A binder for this site on a Terrabacteria group acetyltransferase (GNAT family) has to satisfy two kinds of chemistry. A helical patch presents aromatic side chains, while neighbouring loops and strands present carboxylates and exposed backbone.

Target sequence: MLTFQPVTPENEAHVARIFAGDEAQYWVHYNTYWLDNSRTVPGVEARLIYEAGASEPLGFIAYGQHYADEALTEAVLGSLEIIHMVIDAPHQRRGYGREATLQAIRALRDWPGQHRIVIAHNPSNGPARHLYESLGFVVCGENYDGDPLLELQGDPQ

Starting minibinder, 69 residues: MDPRPRGALKFYAKSKWKVADTLAQKKRAAELIEKKFRFRGQSYQDMKDLMWEELGVDPERVDEVMAAS

Structure prediction before any mutation:
Amino acid sequence: MLTFQPVTPENEAHVARIFAGDEAQYWVHYNTYWLDNSRTVPGVEARLIYEAGASEPLGFIAYGQHYADEALTEAVLGSLEIIHMVIDAPHQRRGYGREATLQAIRALRDWPGQHRIVIAHNPSNGPARHLYESLGFVVCGENYDGDPLLELQGDPQ
Amino acid sequence: MDPRPRGALKFYAKSKWKVADTLAQKKRAAELIEKKFRFRGQSYQDMKDLMWEELGVDPERVDEVMAAS
Repeated sequence: MLTFQPVTPENEAHVARIFAGDEAQYWVHYNTYWLDNSRTVPGVEARLIYEAGASEPLGFIAYGQHYADEALTEAVLGSLEIIHMVIDAPHQRRGYGREATLQAIRALRDWPGQHRIVIAHNPSNGPARHLYESLGFVVCGENYDGDPLLELQGDPQ
Repeated sequence: MDPRPRGALKFYAKSKWKVADTLAQKKRAAELIEKKFRFRGQSYQDMKDLMWEELGVDPERVDEVMAAS
């Protein structure tokens, strides 16, 4: 069972240390980038991902308001996004990506109003694409980076 | 100022260029990369320099691709 915990002074140091293993220095900056955005951009949430009872996080996630532009100025009404998710390299290939995606879907469904849920992936990331499709995500276009954008169709169960 | 490091530009360019097979796809990839560079305050020459240095893409090839119709 995974929990999403707020970033606090006590756990913040972990954000910069969570990485996917490939080009590590590149994506570490994306964690801190989305943490910073969560403090300044309306509707952006950032969390550390923990397994129950663990003292160390296994991942980082940002989710919330879907924006149409890289500058984060054009909110897409009625659309929420799983924006950025990294499972730390030592914990990969154990189903945590799937479990974290399901947890994020539940968190977004608790948001007020009716909304669609979207996620994007790097076009070369076949495993991510396959995972999202297995959960009921269907390609609906591209995001501002030209990456495939997928929308959740129905209940993921 | 965009706080993301130059390594993010390298990864982005690689991810777009490596999956582009046709001339039309390469042109679209180059346009996306150039847009990302402009957003980061970087020039077209900076883009060509990075693509040469990190991906081995001939600057003249980038020019040809961008000029394609």

The aromatic patch includes target Y26, H29, Y30 and Y33, and the acidic residues include E70, E142, D145 and D147. All structures and binding effects described here are computed, not measured. Each step makes one substitution in the template, the best binder design up to that point.

## Step 1: K16N

With K16N, in binder helix 1, the modelled interface deteriorates. K16 forms a salt bridge with target D147 and hydrogen bonds to the backbone of D145 and G146. The variant has no reliable pose, probably because asparagine lacks both the charge and the reach of lysine.

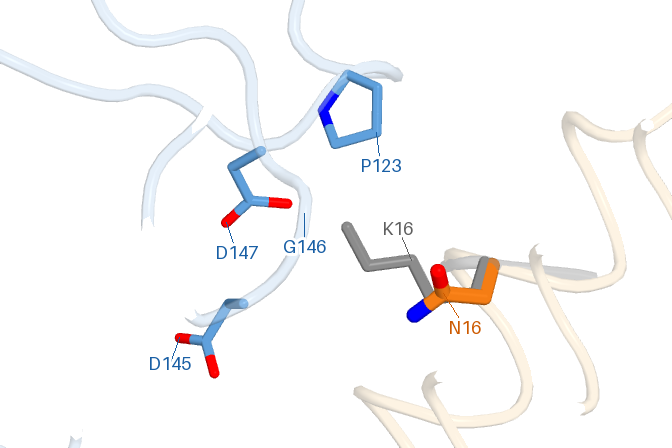
K16N laid onto the template's pose, with the old side chain gray, the new one orange and target P123, D145, G146 and D147 blue. Only one of the repeated predictions is pictured each time, with dashes for its possible hydrogen bonds; the discussion ignores those that don't recur across predictions.

## Step 2: Y12E

The modelled interface deteriorates with Y12E, also in helix 1. Y12 rests against target D145 and hydrogen bonds to its backbone, whereas the variant cannot be placed with confidence. Exchanging a ring for a carboxylate beside an aspartate plausibly costs packing and adds repulsion.

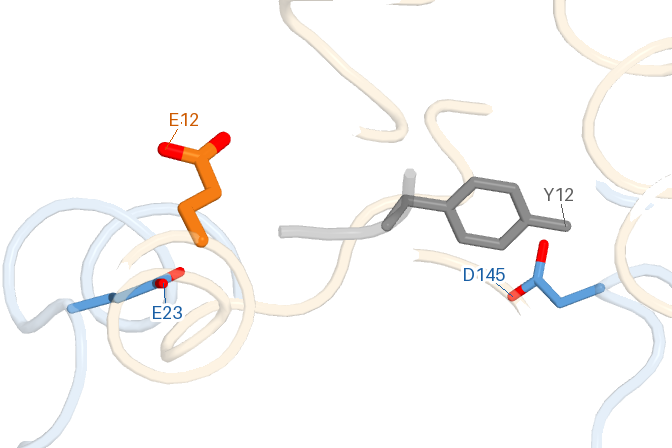
Y12E overlaid on the template's pose, with target E23 and D145.

## Step 3: R4E

R4E, in the binder's N-terminal loop, leaves the modelled interface about as good as before, and R4 is retained. Arginine lies against target Y30 and Y33 and pairs with E70, while glutamate only grazes H29. The arginine's contacts therefore seem to contribute little.

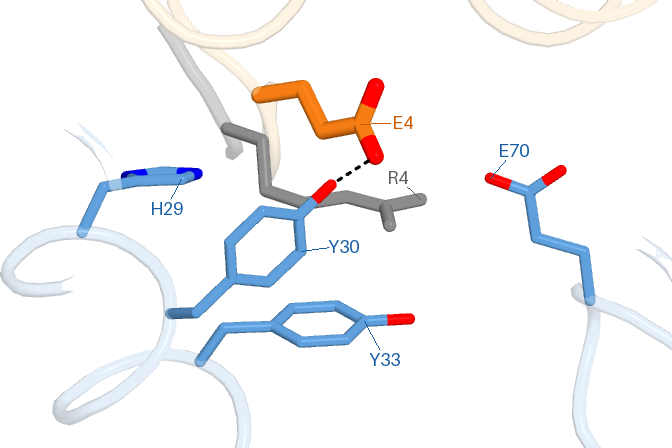
R4E with target H29, Y30, Y33 and E70.

## Step 4: K35V

K35V, in helix 2, causes the modelled interface to deteriorate. K35 has only marginal contact with target Y144, so its contacts do not explain why the variant lacks a dependable pose. Valine's low helix propensity or the lost positive charge may contribute.

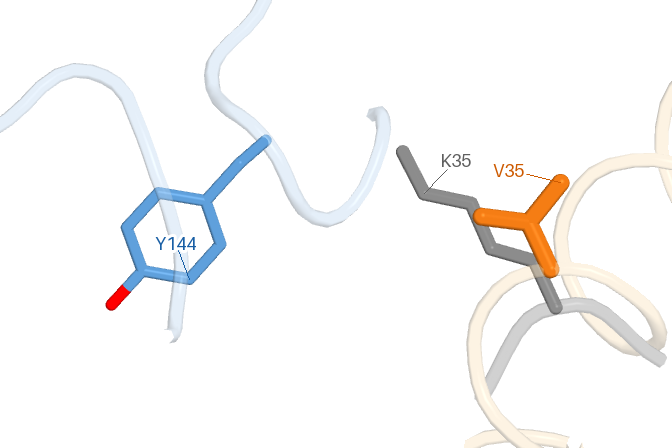
K35V with target Y144.

## Step 5: V19L

The modelled interface holds roughly steady with V19L in helix 1, so the template keeps valine. V19 sits against target P123 and S124, and leucine retains the P123 contact. A slightly larger aliphatic group appears to be tolerated without benefit.

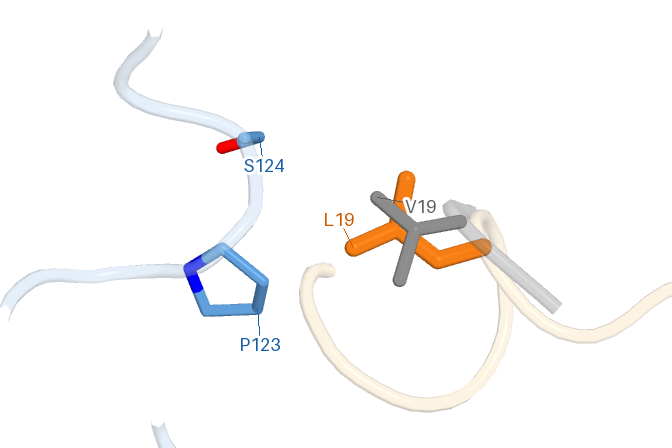
V19L with target P123 and S124.

## Step 6: K16D

When K16D reverses the charge at position 16, the modelled interface deteriorates. Lysine's bonds to target D145, G146 and D147 give way to an uncertain pose. Together with K16N, this suggests that the acidic stretch favors a long, positive side chain.

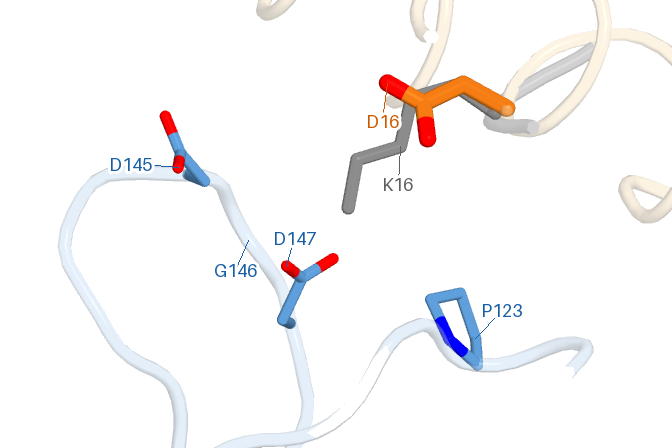
K16D superposed on the template's pose, with target P123, D145, G146 and D147.

## Step 7: K36R

Under K36R, in helix 2, the modelled interface deteriorates. K36 lies along target E70 and forms salt bridges with E70 and D145. Arginine keeps the charge but yields no reliable pose, perhaps because its broad guanidinium group fits poorly between these carboxylates.

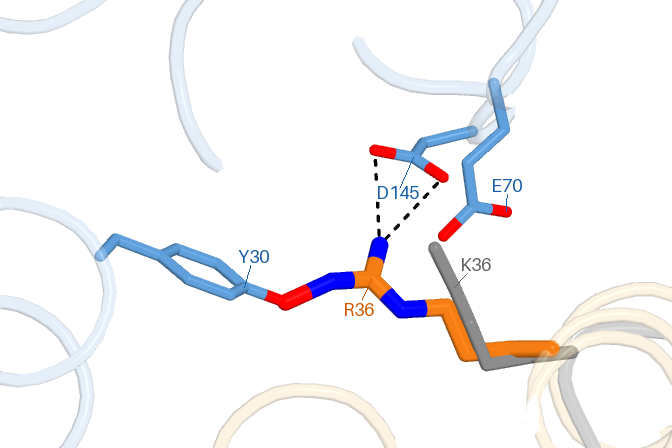
K36R with target Y30, E70 and D145.

## Step 8: Y12H

Y12H makes the modelled interface deteriorate. Where tyrosine covers target D145 and bonds to its backbone, the histidine variant has no well-defined placement. A smaller, more polar ring seems an inadequate replacement, even though it can form hydrogen bonds.

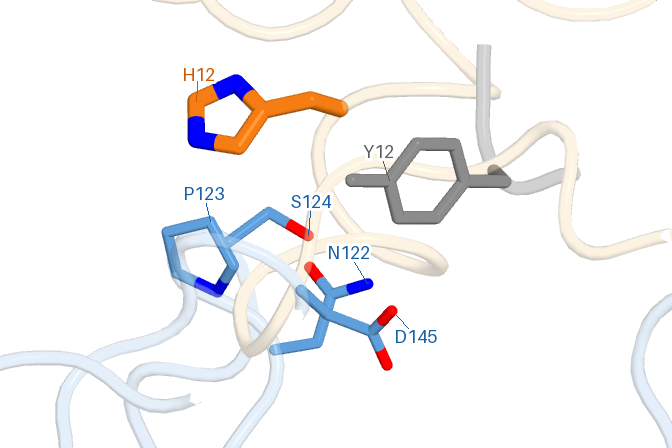
Y12H laid onto the template's pose, with target N122, P123, S124 and D145.

## Step 9: R28D

The modelled interface deteriorates on introducing R28D in helix 2. R28 forms a salt bridge with target E142, and the variant's pose is uncertain. Aspartate probably turns that attraction into repulsion and makes the binder less complementary to an acidic surface.

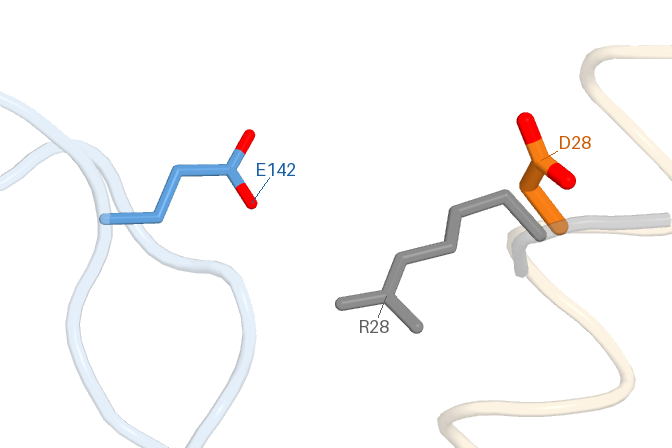
R28D with target E142.

## Step 10: S15H

After S15H, in helix 1, the modelled interface deteriorates, and the starting design remains the template. Serine just brushes target N122 and P123. The variant has no trustworthy pose, possibly because an imidazole ring crowds this target loop.

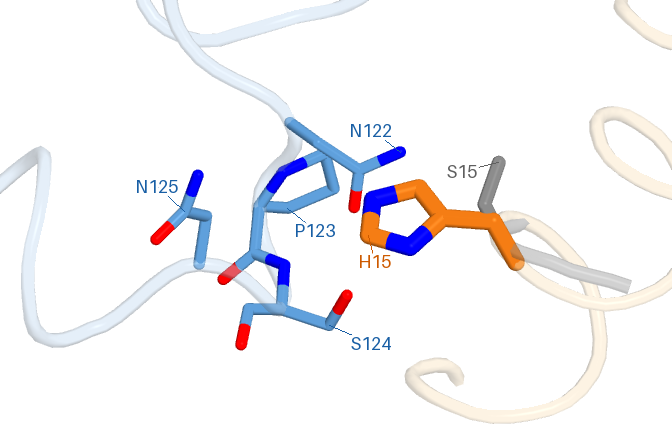
S15H overlaid on the template's pose, with target N122, P123, S124 and N125.

## Step 11: Y12F

With Y12F the modelled interface improves, and this variant becomes the template. Phenylalanine still rests on target D145 but gives up the backbone hydrogen bond, and binder K16 loses its bond to target G146. These losses do not explain the gain. Taken with Y12E and Y12H, the result suggests that a nonpolar ring matters here, and that the hydroxyl may not repay the cost of shedding water.

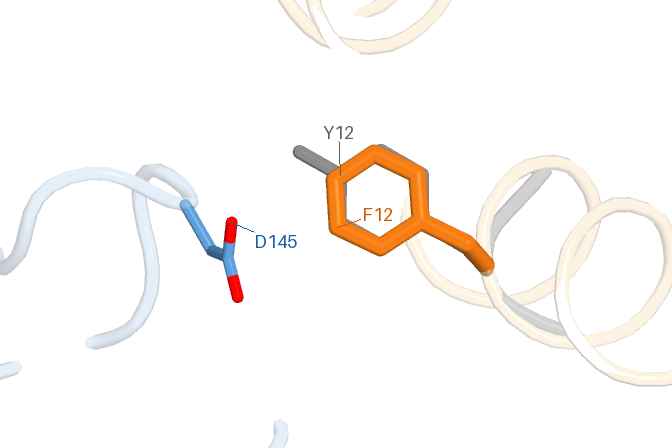
Y12F with target D145.

## Step 12: A8Q

The modelled interface deteriorates sharply with A8Q in helix 1. Alanine makes only glancing contact with target H29 and Y30, and the glutamine variant cannot be positioned reliably. Such light contact may mark a tight space with little room for a longer, polar group.

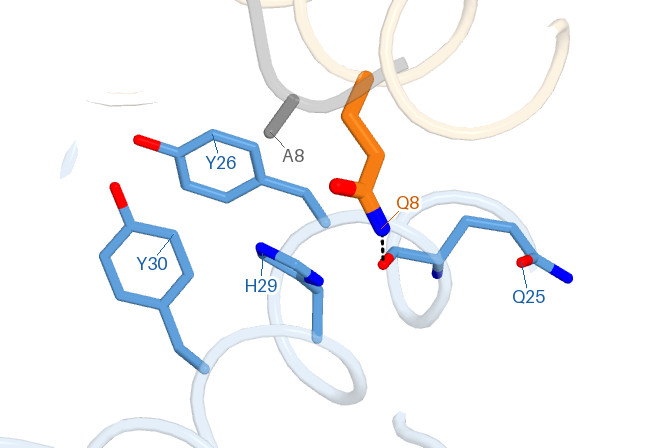
A8Q with target Q25, Y26, H29 and Y30.

## Step 13: V19W

V19W causes the modelled interface to deteriorate severely. In this template valine sits against target S124, while tryptophan leaves the pose unresolved. Since leucine is tolerated in step 5, the indole probably exceeds the space available.

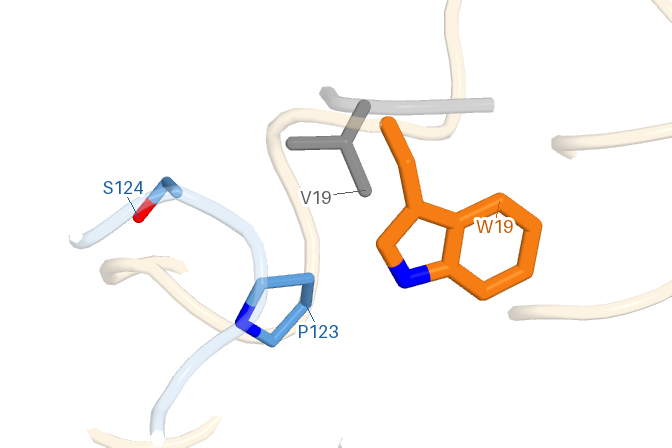
V19W superposed on the template's pose, with target P123 and S124.

## Step 14: R40W

Under R40W, in helix 2, the modelled interface improves, and the substitution is carried forward. Arginine scarcely reaches target H29, whereas tryptophan lies against H29, Y30 and Y33. Elsewhere, binder R28 loses its salt bridge to target E142, and binder K36 and F39 lose their packing against target E70 and A71, respectively. Broad contact between the indole and the aromatic patch appears to outweigh these losses.

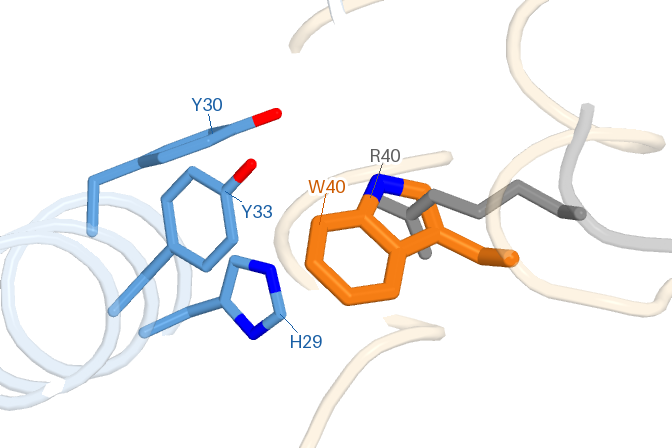
R40W with target H29, Y30 and Y33.

## Step 15: R4I

R4I improves the modelled interface and joins the template. By this stage R4 only skims target H29, and isoleucine packs against it. Binder P5 gains contact with target Q25 and H29, and the backbone of binder G7 hydrogen bonds to Q25. Meanwhile, binder A8 loses its packing against target H29, and binder S15 its hydrogen bond to target N122. Given the neutral result of R4E on an earlier template, the gain likely reflects nonpolar packing and a resettled loop more than removal of positive charge.

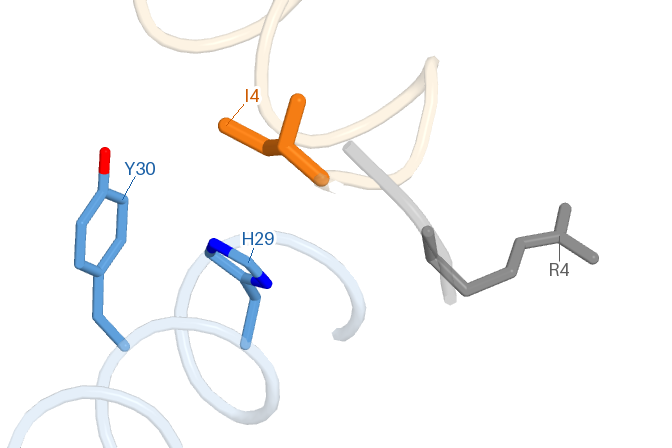
R4I with the previous binder laid onto the new pose, showing target H29 and Y30.

## Step 16: A8E

With A8E the modelled interface deteriorates greatly, so alanine stays. A8 now rests on target Y26, and glutamate extends the contact to Y30. Binder F11 trades target E23 for N122, and binder K16 regains its bond to target G146, but binder P5 and G7 lose their hold on target Q25. As with A8Q, a longer polar side chain seems to fit poorly against the aromatic patch, and partly burying a charge may add to the cost.

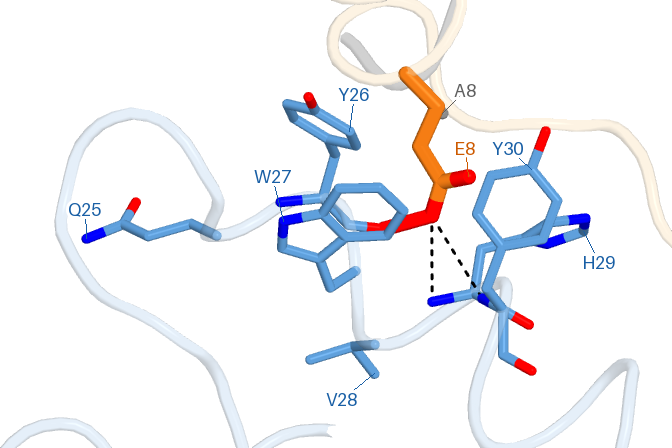
A8E with target Q25, Y26, W27, V28, H29 and Y30.

## What the predictions favor

The best design carries Y12F, R40W and R4I. Its modelled interface is far better than that of the starting design and is predicted with confidence.

Final sequence: MDPIPRGALKFFAKSKWKVADTLAQKKRAAELIEKKFRFWGQSYQDMKDLMWEELGVDPERVDEVMAAS

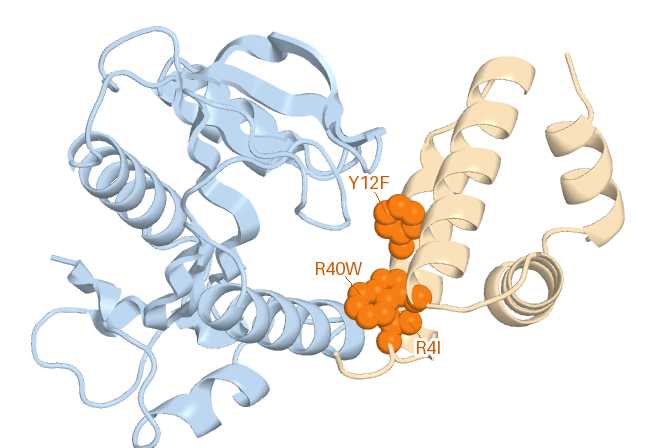
The final complex, with the target pale blue, the binder pale orange and the side chains that differ from the start as orange spheres.

Against the target's aromatic patch, the predictions favor nonpolar binder residues: a large aromatic at W40 for target H29 and Y33, compact I4 and P5 beside H29, and F11 and a small A8 against Y26.

Against the acidic region, they favor lysine at binder positions 16 and 36, the first pairing with target D147 and the second with E70 and D145. Binder F12, L32 and F39 supply the surrounding nonpolar packing, and a modest aliphatic residue at position 19 suits target S124. Binder K35, which hydrogen bonds to the backbone of target Y144 in the final model, is preferred to valine.

The predictions disfavor acidic residues at binder positions 12, 16 and 28, histidine at 12 or 15, asparagine at 16 and even arginine at 36. The heaviest predicted penalties come from glutamine or glutamate at position 8 and tryptophan at position 19, where the target appears to leave little room.